How can an antibody grip exposed methionines and a phenylalanine while also accommodating the acidic side chains and backbone polar groups around them? That is the problem posed by this site on a lipoyl-binding domain-containing protein from Chryseobacterium. All structures and binding effects described here come from computational prediction rather than measurement.

Target: MKIEEIRIPSMMGENVKVKKWYVKNNEMVKKNSLLVEIESGDFDMEINSNYSGKLKILLQEDSYGKTNDVLCTITY

Starting antibody Fv: VH: EVQLVESGGGLVQPGGSLRLSCAASGFTLKRAFMSWVRQAPGKGLEWVSVIGGGGYEEYADSVKGRFTISRHNSKNTLYLQMNSLRAEDTAVYYCARYRRGLDVWGQGTTVTVSS VL: DIVMTQSPSFLSASVGDRVTITCRASQGTISYLAWYQQKPGKAPKLLIYAKSKLPSGVPSRFSGSGSGTEFTLTISSLQPEDFATYYCQQLDLSGRMTFGQGTKLEIK

Computed backbone of the complex, before any changes:
């Protein structure tokens, strides 16, 4: 069993909003599935999964995080 | 109404230096993700550098160590300091804003590196 | 770095034709994919972002699709103003970008 973390990218900075999750907590996702949209100032980024497995959301919609905070995990 | 205007291009000898400016209007550079992109004569687009949130910077390998991206927030101006210039740096240099793709581009400024 | 390879590099087509341009990544899974149109002597113009989304003001005859390592730009019915060079561009999670080599689209 492997747990992979998906983190806020290093270029996003310190005030990053989770705009929308396109998948639900505990959902089975596939590699390349669109997971979440995040926003820093005027910059929007959509994060896709690099793994197939069970999603656990750690940073909720409308909350704020910063570079390297864990958005979610994928267990496979 | 969002506009970018590059300046500072010119003719320079190999090994020389040049500083490009990009004046922004209609938005605040301080929070923007900004990029330099160049295009050699008759060639395609080549990414050069990006500056983003919190002053994060990244460079194409071909320019790393020679070029420095920066911004002056009160002047709302982006800069590209180019040192140790080579013939292969000859290009039109564009500044561009990244939001959902590079959505706003300047007109470009031409840099020619020639003996 | 990820190399983006476009095909074809050159395309001759007639007004009204359906045109397809392909962009392939050398490795990895592409997170952000955009397409740009550039006319001679002009700065590039954003045409498609996030693989398939159209900015305001871009005609609906343009569409983007694809995932993973292969992506497609389609013009459903070519117009005279569409003769240009088209570039794909990826953005990775560290802020590095690479462009495809370009596809020049000319009138037949």
């Amino acid at each position: 069993m492997k747990i992979e973390e998906i983190r806020i990218p290093s270029m996003m900075g310190e005030n990053v909003k989770v705009k929308k999750w396109y998948v639900k907590n505990n959902e089975m996702v596939k590699k390349n599935s669109l997971l979440v949209e995040i926003e820093s100032g005027d910059f929007d980024m959509e994060i896709n999964s690099n793994y197939s497995g069970k999603l656990k959301i750690l940073l909720q919609e409308d909350s704020y995080g910063k570079t390297n905070d864990v958005l979610c995990t994928i267990t496979y | 109404e969002v506009q970018l205007v590059e300046s500072g291009g010119g003719l320079v000898q190999p090994g020389g230096s040049l500083r490009l400016s990009c004046a922004a209007s209609g938005f605040t550079l301080k929070r923007a993700f900004m990029s330099w992109v160049r295009q050699a004569p008759g060639k395609g687009l080549e990414w050069v550098s990006v500056i983003g949130g919190g002053g994060y910077e990244e460079y194409a390998d071909s320019v790393k160590g020679r070029f420095t991206i920066s911004r002056h927030n009160s002047k709302n101006t982006l800069y590209l300091q180019m040192n140790s210039l080579r013939a292969e740096d000859t290009a039109v240099y564009y500044c561009a804003r990244y939001r959902r793709g590079l959505d706003v581009w300047g007109q470009g400024t031409t840099v020619t590196v020639s003996s | 770095d990820i190399v983006m390879t476009q095909s074809p590099s050159f395309l001759s087509a007639s007004v009204g034709d359906r045109v397809t341009i392909t962009c392939r990544a050398s490795q990895g899974t592409i997170s952000y994919l955009a397409w740009y149109q550039q006319k001679p002597g002009k700065a590039p113009k954003l045409l498609i972002y996030a693989k398939s989304k159209l900015p305001s003001g871009v005609p609906s005859r343009f569409s983007g699709s694809g995932s993973g390592t292969e992506f497609t730009l389609t013009i459903s019915s070519l117009q005279p103003e569409d003769f240009a060079t088209y570039y794909c561009q990826q953005l990775d999670l560290s802020g590095r970008m690479t462009f495809g080599q370009g596809t020049k689209l000319e009138i037949k």

Numbering runs sequentially along each chain. Antibody residues are marked VH or VL, and unmarked residues belong to the target. Each variant is compared with the reference, the best design so far, which is initially the starting Fv.

## VH 33 and VL 29

What does VH F33I + VL T29V do, when the phenylalanine rests on M11 and F43 and the threonine grazes N32 and N50?

The variant is predicted to bind better and becomes the reference. VH I33 keeps both hydrophobic partners, while VL V29 makes no lasting contact. New backbone hydrogen bonds join VL I30 to N48 and VL L93 to S10, so the gain may be indirect.

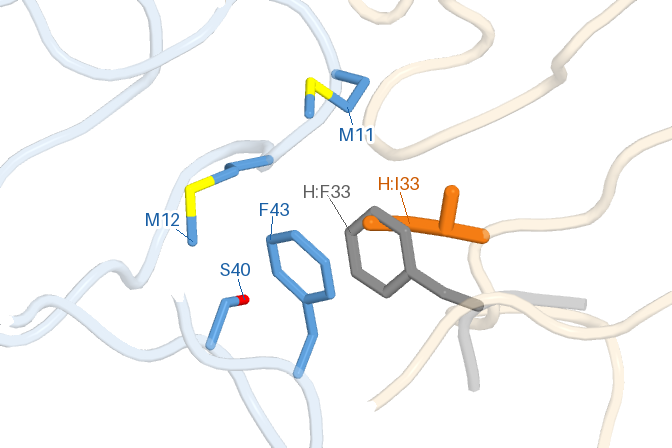
VH F33I beside M11, M12, S40 and F43, with the old side chain gray, the new one orange and target residues blue. Dashes in these pictures mark polar contacts in a single prediction; the text goes by what most predictions agree on, which may be fewer bonds.

## VH 53 and VH 99

VH G53 bonds backbone to backbone with M11, and VH R99 lies against D42. What follows from VH G53L + VH R99K?

A better predicted binder results, and both substitutions are kept. The leucine preserves the bond and covers M12 and S40, plausibly burying more nonpolar surface. The lysine touches little, but VH R31 gains a salt bridge and backbone bond with D42.

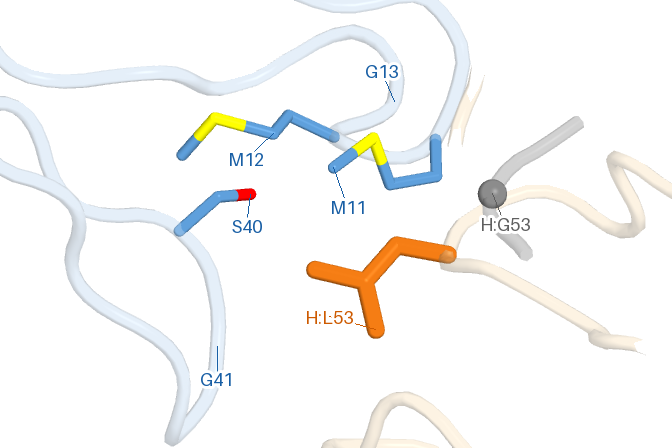
VH G53L near M11, M12, G13, S40 and G41.

## VH 54 and VL 30

How does VH G54D + VL I30N fare? The glycine has no stable contact; the isoleucine bonds to the N48 backbone and packs against N48 and N50.

It is predicted to bind worse. VH D54 bonds to the E14 backbone but brings like charges together, and VL N30 only skims E46 and N48. Repulsion or lost packing could be responsible.

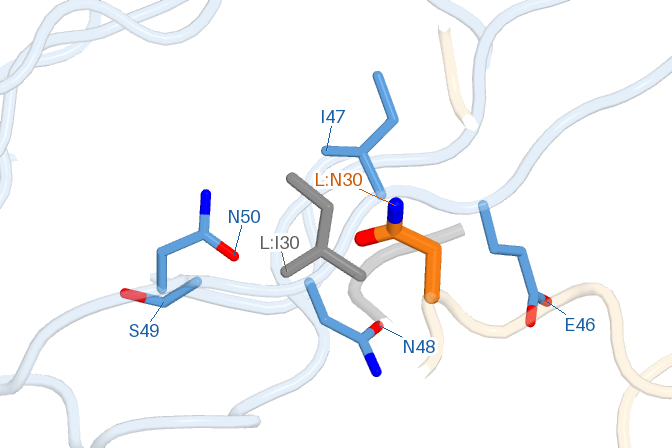
VL I30N near E46 through N50.

## VH 31 and VL 91

VH R31 holds G41 and D42, salt bridge included, while VL L91 touches M11, F43 and M45. What about VH R31T + VL L91W?

This is a poorer predicted binder. The threonine offers only a hydrogen bond to D42, and the tryptophan misses M45. The lost charge pairing or an awkward fit of the bulky ring may matter.

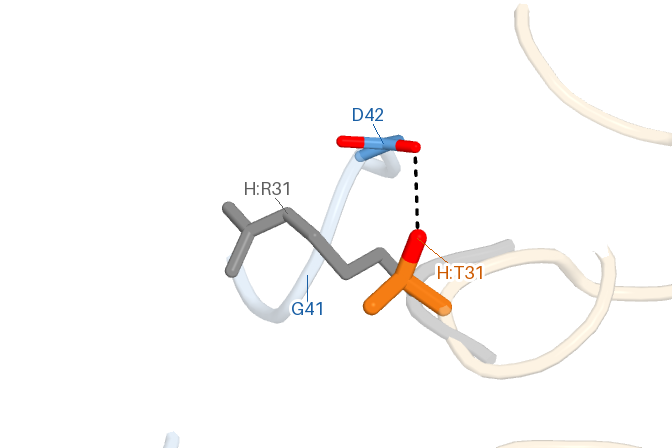
VH R31T beside G41 and D42.

## VH 100 and VL 31

What happens with VH R100S + VL S31N, where the arginine brushes D44 and the serine sits against M45?

The variant is predicted to bind worse. Both new residues make only glancing contacts, and VL I30 loses N48 and N50, suggesting that the light-chain loop is unsettled.

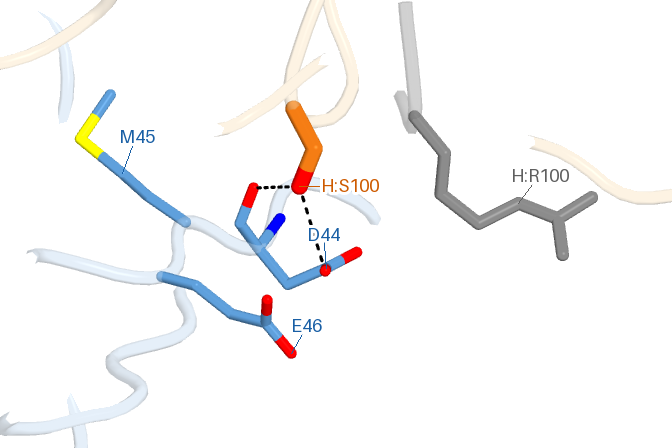
VH R100S near D44, M45 and E46.

## VL 31 and VL 93

VL S31 contacts M45, and VL L93 contacts P9 and the S10 backbone. How do they respond to VL S31N + VL L93I?

The pair makes a poorer predicted binder. The isoleucine retains those contacts and adds R7, but the asparagine leaves M45 and VL I30 again releases N48 and N50. That repetition casts suspicion on the asparagine.

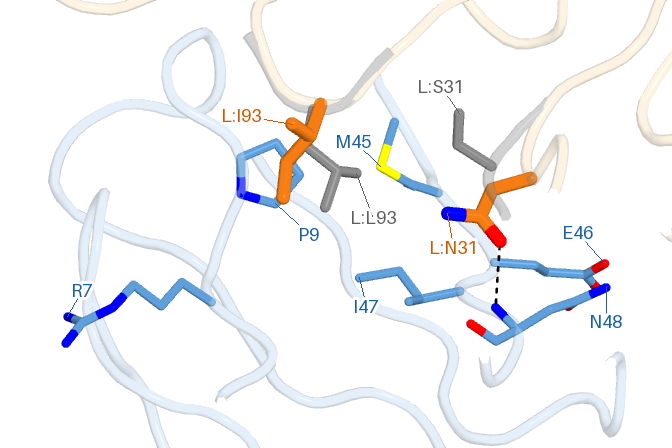
VL L93I and VL S31N near R7, P9 and M45 through N48.

## VH 56 and VH 98

What comes of VH Y56Q + VH Y98F, given that the first tyrosine covers S10 and M11 and the second meets F43?

It is predicted to bind far worse. VH F98 still meets F43, whereas VH Q56 trades packing for a bond to the S10 backbone. Several light-chain contacts also disappear. Losing the ring over M11 is a likely cost, though the missing hydroxyl at VH 98 could contribute.

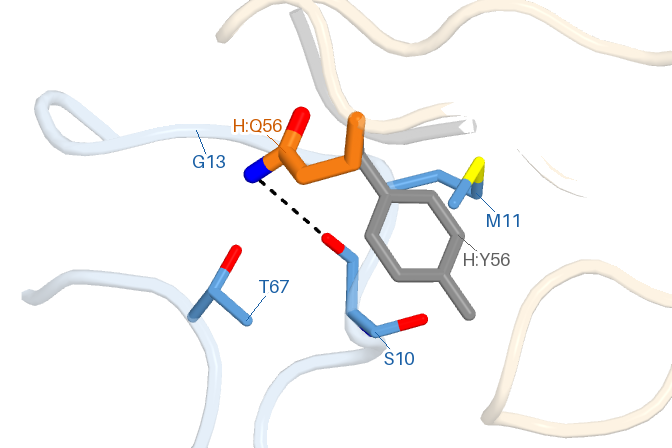
VH Y56Q near S10, M11, G13 and T67.

## VH 54, VL 30 and VL 31

The glycine at VH 54 is free, VL I30 holds N48 and N50, and VL S31 touches M45. What does VH G54D + VL I30N + VL S31N yield?

It yields a poorer predicted binder. The aspartate reaches G13 and E14, and the asparagines hydrogen-bond to N48, with VL N31 also reaching E46. However, VL Y32 loses D44 and VL L91 loses F43. The new polar bonds apparently fail to compensate.

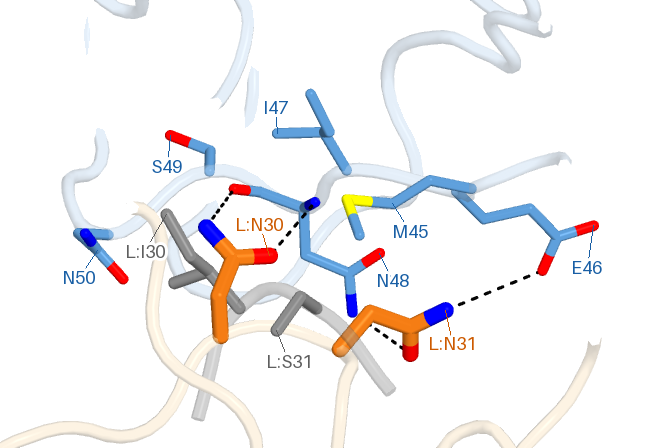
VL I30N and VL S31N near M45 through N50.

## VH 31 and VL 91 revisited

VH R31 engages G41 and D42, and VL L91 lies on M11, F43 and M45. What is the effect of VH R31Q + VL L91S?

Predicted binding is about the same, and the reference stands. The glutamine keeps only the backbone bond to D42, and the serine has no lasting contact. The contacts do not explain this tolerance, but neither original side chain appears indispensable.

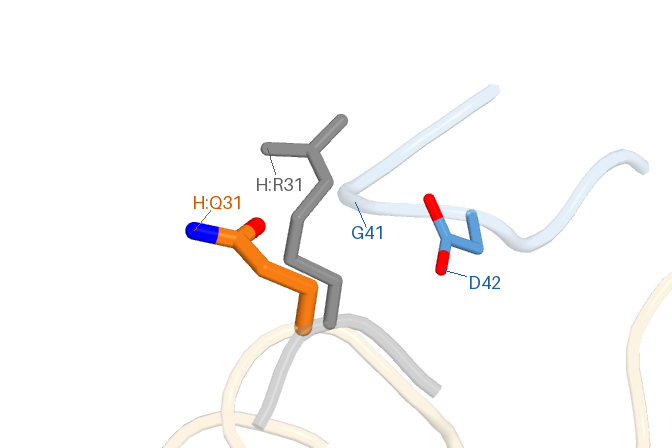
VH R31Q beside G41 and D42.

## VH 56 and VL 53

How does VH Y56L + VL K53N perform, replacing the ring on S10 and M11 and a lysine salt-bridged to E46?

It is predicted to bind worse. The leucine still covers both residues, but the asparagine loses touch with the target. The broken salt bridge is a plausible cause, as is leucine's smaller surface.

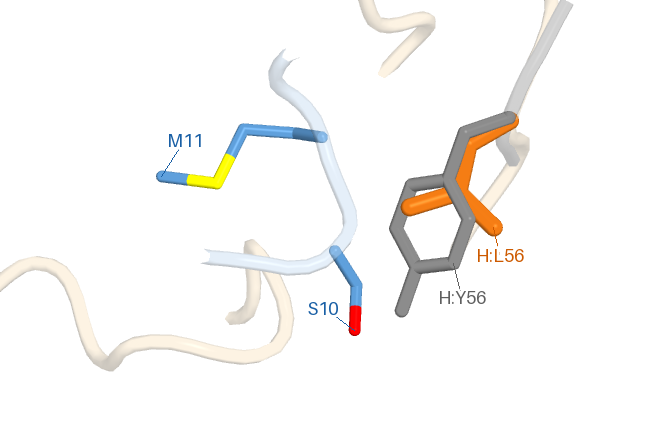
VH Y56L beside S10 and M11.

## VH 54, VH 100 and VL 31

VH G54 has no regular partner, VH R100 grazes D44, and VL S31 meets M45. Where does VH G54D + VH R100S + VL S31N lead?

It leads to a poorer predicted binder. The aspartate approaches E14, the serine disengages, and although the asparagine bonds to the N48 backbone, VL I30 lets go. Shifting toward negative charge probably suits this acidic surface badly.

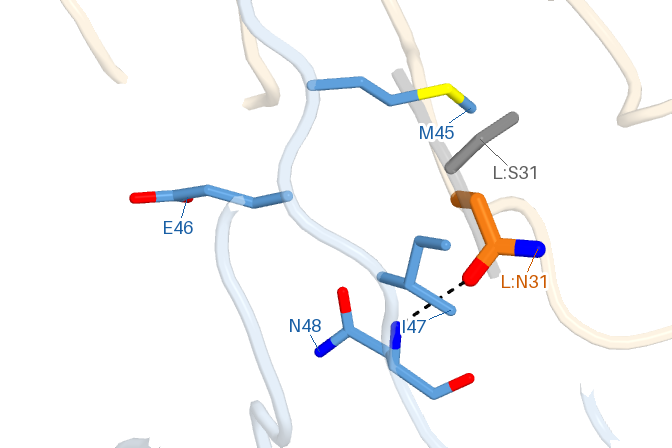
VL S31N near M45 through N48.

## VH 52 and VL 30

What does VH G52V + VL I30Y change, with the glycine just reaching M11 and the isoleucine holding N48 and N50?

The variant is predicted to bind far worse. The valine packs against M11, but VH I33 loses M11 and VH L53 loses both its backbone bond and M12. The tyrosine merely brushes N50. A side chain at VH 52 may crowd out its neighbors.

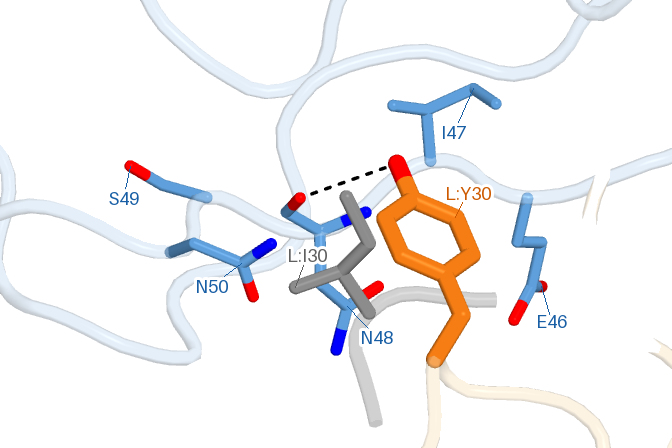
VL I30Y near E46 through N50.

## VH 33 and VL 30

VH I33 sits on M11 and F43, and VL I30 on N48 and N50. How does VH I33M + VL I30N compare?

It is a better predicted binder and takes over as the reference. The methionine keeps both partners, and VH L53 now reaches F43. The asparagine gives up packing but retains the N48 backbone bond, while VL V29 and VL S31 gain hydrogen bonds. Methionine's flexibility may let the hydrophobic cluster settle.

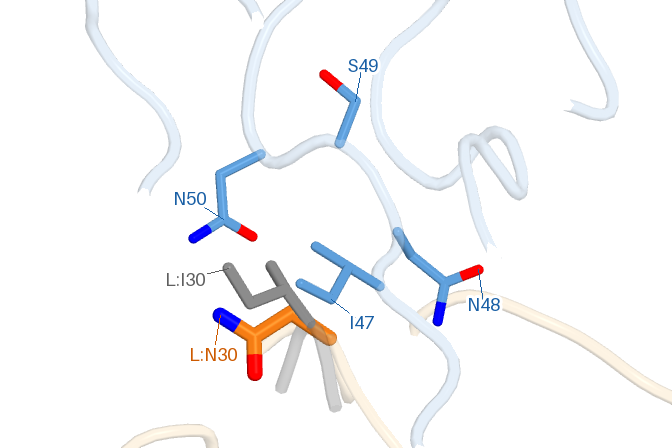
VL I30N near I47 through N50.

## VH 33, VH 54 and VH 100

What results from VH M33I + VH G54D + VH R100S? The methionine touches M11 and F43, the glycine nothing steadily, and the arginine D44.

This combination is predicted to bind far worse. The isoleucine keeps only F43, the aspartate lies near E14, and the serine disengages. VH L53 also loses F43, and VH K99 its backbone bond to D44. Looser packing and unfavorable charge may compound each other.

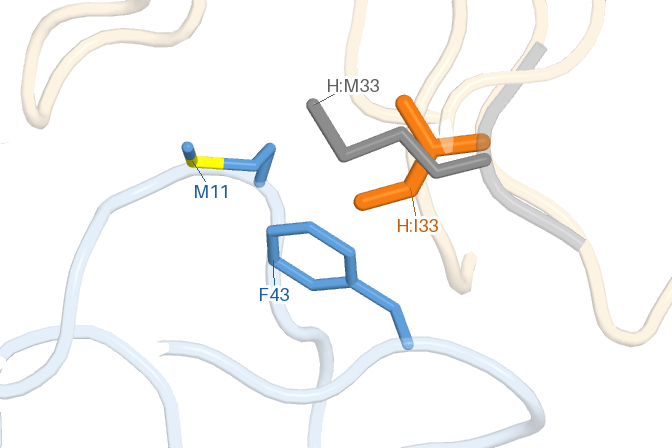
VH M33I beside M11 and F43.

## VH 53, VL 30 and VL 32

VH L53 covers M12, S40 and F43, VL N30 bonds to the N48 backbone, and VL Y32 lies on M45 and E46. What about VH L53F + VL N30Y + VL Y32E?

The variant is predicted to bind better, and all three carry forward. The phenylalanine adds G41, and the tyrosine keeps the bond while spreading across N48, S49 and N50. The glutamate touches M45 and bonds to the E46 backbone. Broader aromatic packing probably helps, and tyrosine's earlier showing at VL 30 suggests that context matters.

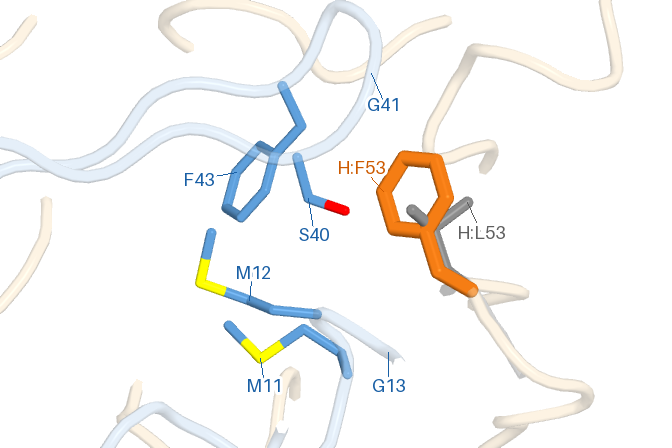
VH L53F near M11, M12, G13, S40, G41 and F43.

## VH 52 and VL 30 revisited

With VH G52 grazing M11 and VL Y30 spanning N48 to N50, how does VH G52N + VL Y30F fare?

It is a poorer predicted binder. VL F30 keeps those contacts and adds K31. The asparagine bonds to the M11 backbone, but VH F53 loses its own bond there, along with M12 and F43. Crowding at VH 52 again seems likely.

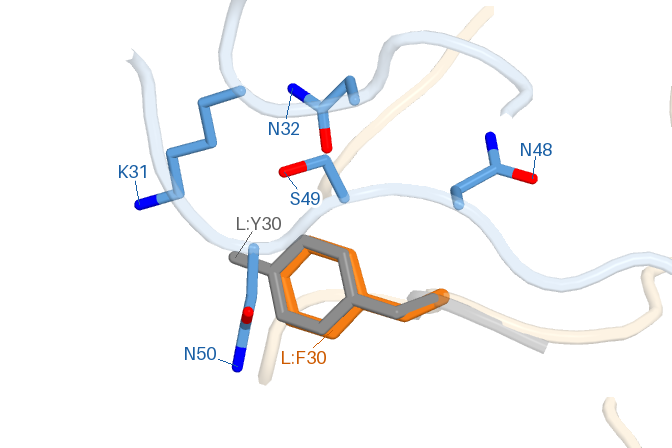
VL Y30F near K31, N32, N48, S49 and N50.

## VH 56 and VL 31

VH Y56 covers S10 and M11, while VL S31 skims M45 and E46. What does VH Y56L + VL S31Y bring?

It is predicted to bind far worse, even though the new tyrosine packs against P9, M45 and I47. The leucine retains only M11. Reduced cover at VH 56 or strain from bulk at VL 31 could be responsible.

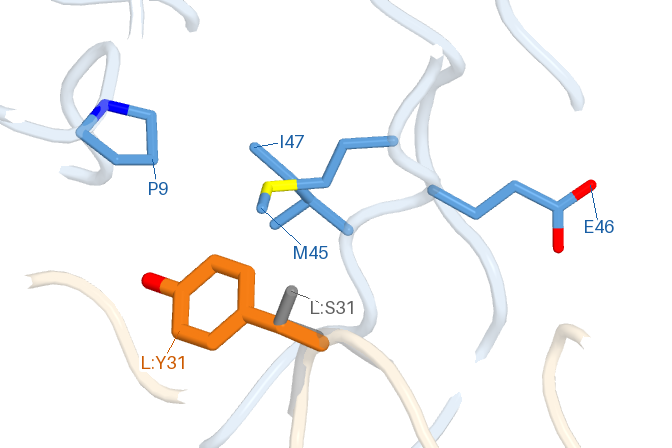
VL S31Y near P9, M45, E46 and I47.

## VL 31 and VL 95

What happens with VL S31R + VL G95A, where the serine lightly touches M45 and E46, and the glycine M11?

The result is a far poorer predicted binder. The alanine packs on M11, but the arginine forms no salt bridge with E46, and VL Y30 loses S49 and its N48 backbone bond. Extra bulk may dislodge that loop.

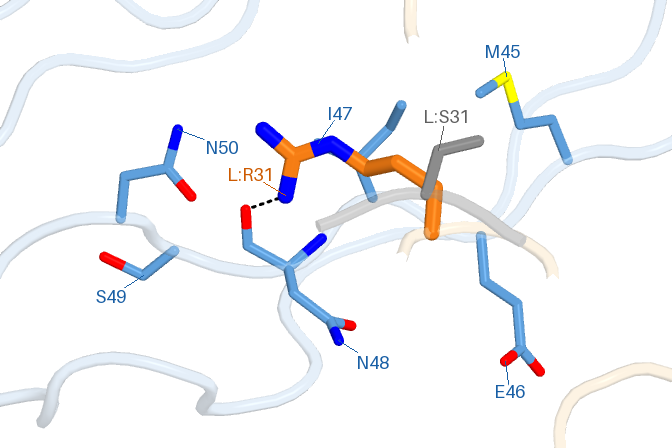
VL S31R near M45 through N50.

## What the predictions favor

The best design overall carries VH F33M + VH G53F + VH R99K + VL T29V + VL I30Y + VL Y32E. Its modelled interface is confident, and it is predicted to bind far better than the starting Fv.

Final Fv: VH: EVQLVESGGGLVQPGGSLRLSCAASGFTLKRAMMSWVRQAPGKGLEWVSVIGFGGYEEYADSVKGRFTISRHNSKNTLYLQMNSLRAEDTAVYYCARYKRGLDVWGQGTTVTVSS VL: DIVMTQSPSFLSASVGDRVTITCRASQGVYSELAWYQQKPGKAPKLLIYAKSKLPSGVPSRFSGSGSGTEFTLTISSLQPEDFATYYCQQLDLSGRMTFGQGTKLEIK

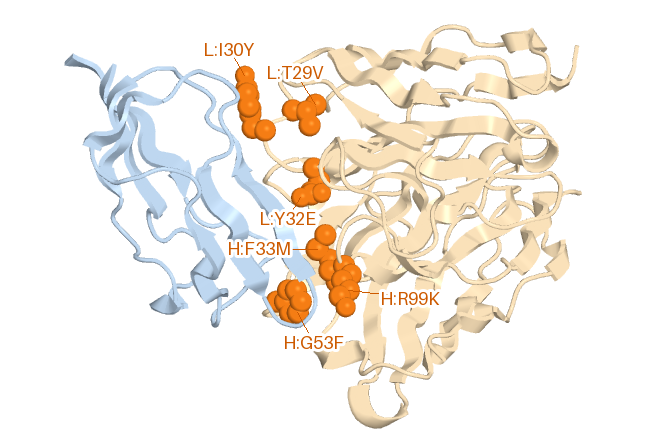
The final complex, with the target pale blue, the antibody pale orange and side chains that differ from the start as orange spheres.

Since substitutions came in groups, individual preferences remain inferences. The predictions favor hydrophobic cover over M11, M12 and F43, with flexible methionine at VH 33, aromatics at VH 53 and VH 56, and tyrosine retained at VH 98. Backbone bonds from VH F53 to M11, VH K99 to D44 and VL Y30 to N48 secure the edges. The VL Y30 ring spans N48 to N50, and VL E32 meets M45 and the E46 backbone.

Positive side chains complement the acids: VH R100 pairs with E37 and D44 despite nearby K19, and VL K53 with E46. VH R31 pairs with D42, though it and VL L91 appear more negotiable. The predictions argue against side chains at VH 52, an acid at VH 54 near E14, anything larger than serine at VL 31, and new contacts that displace a neighbor's backbone bond.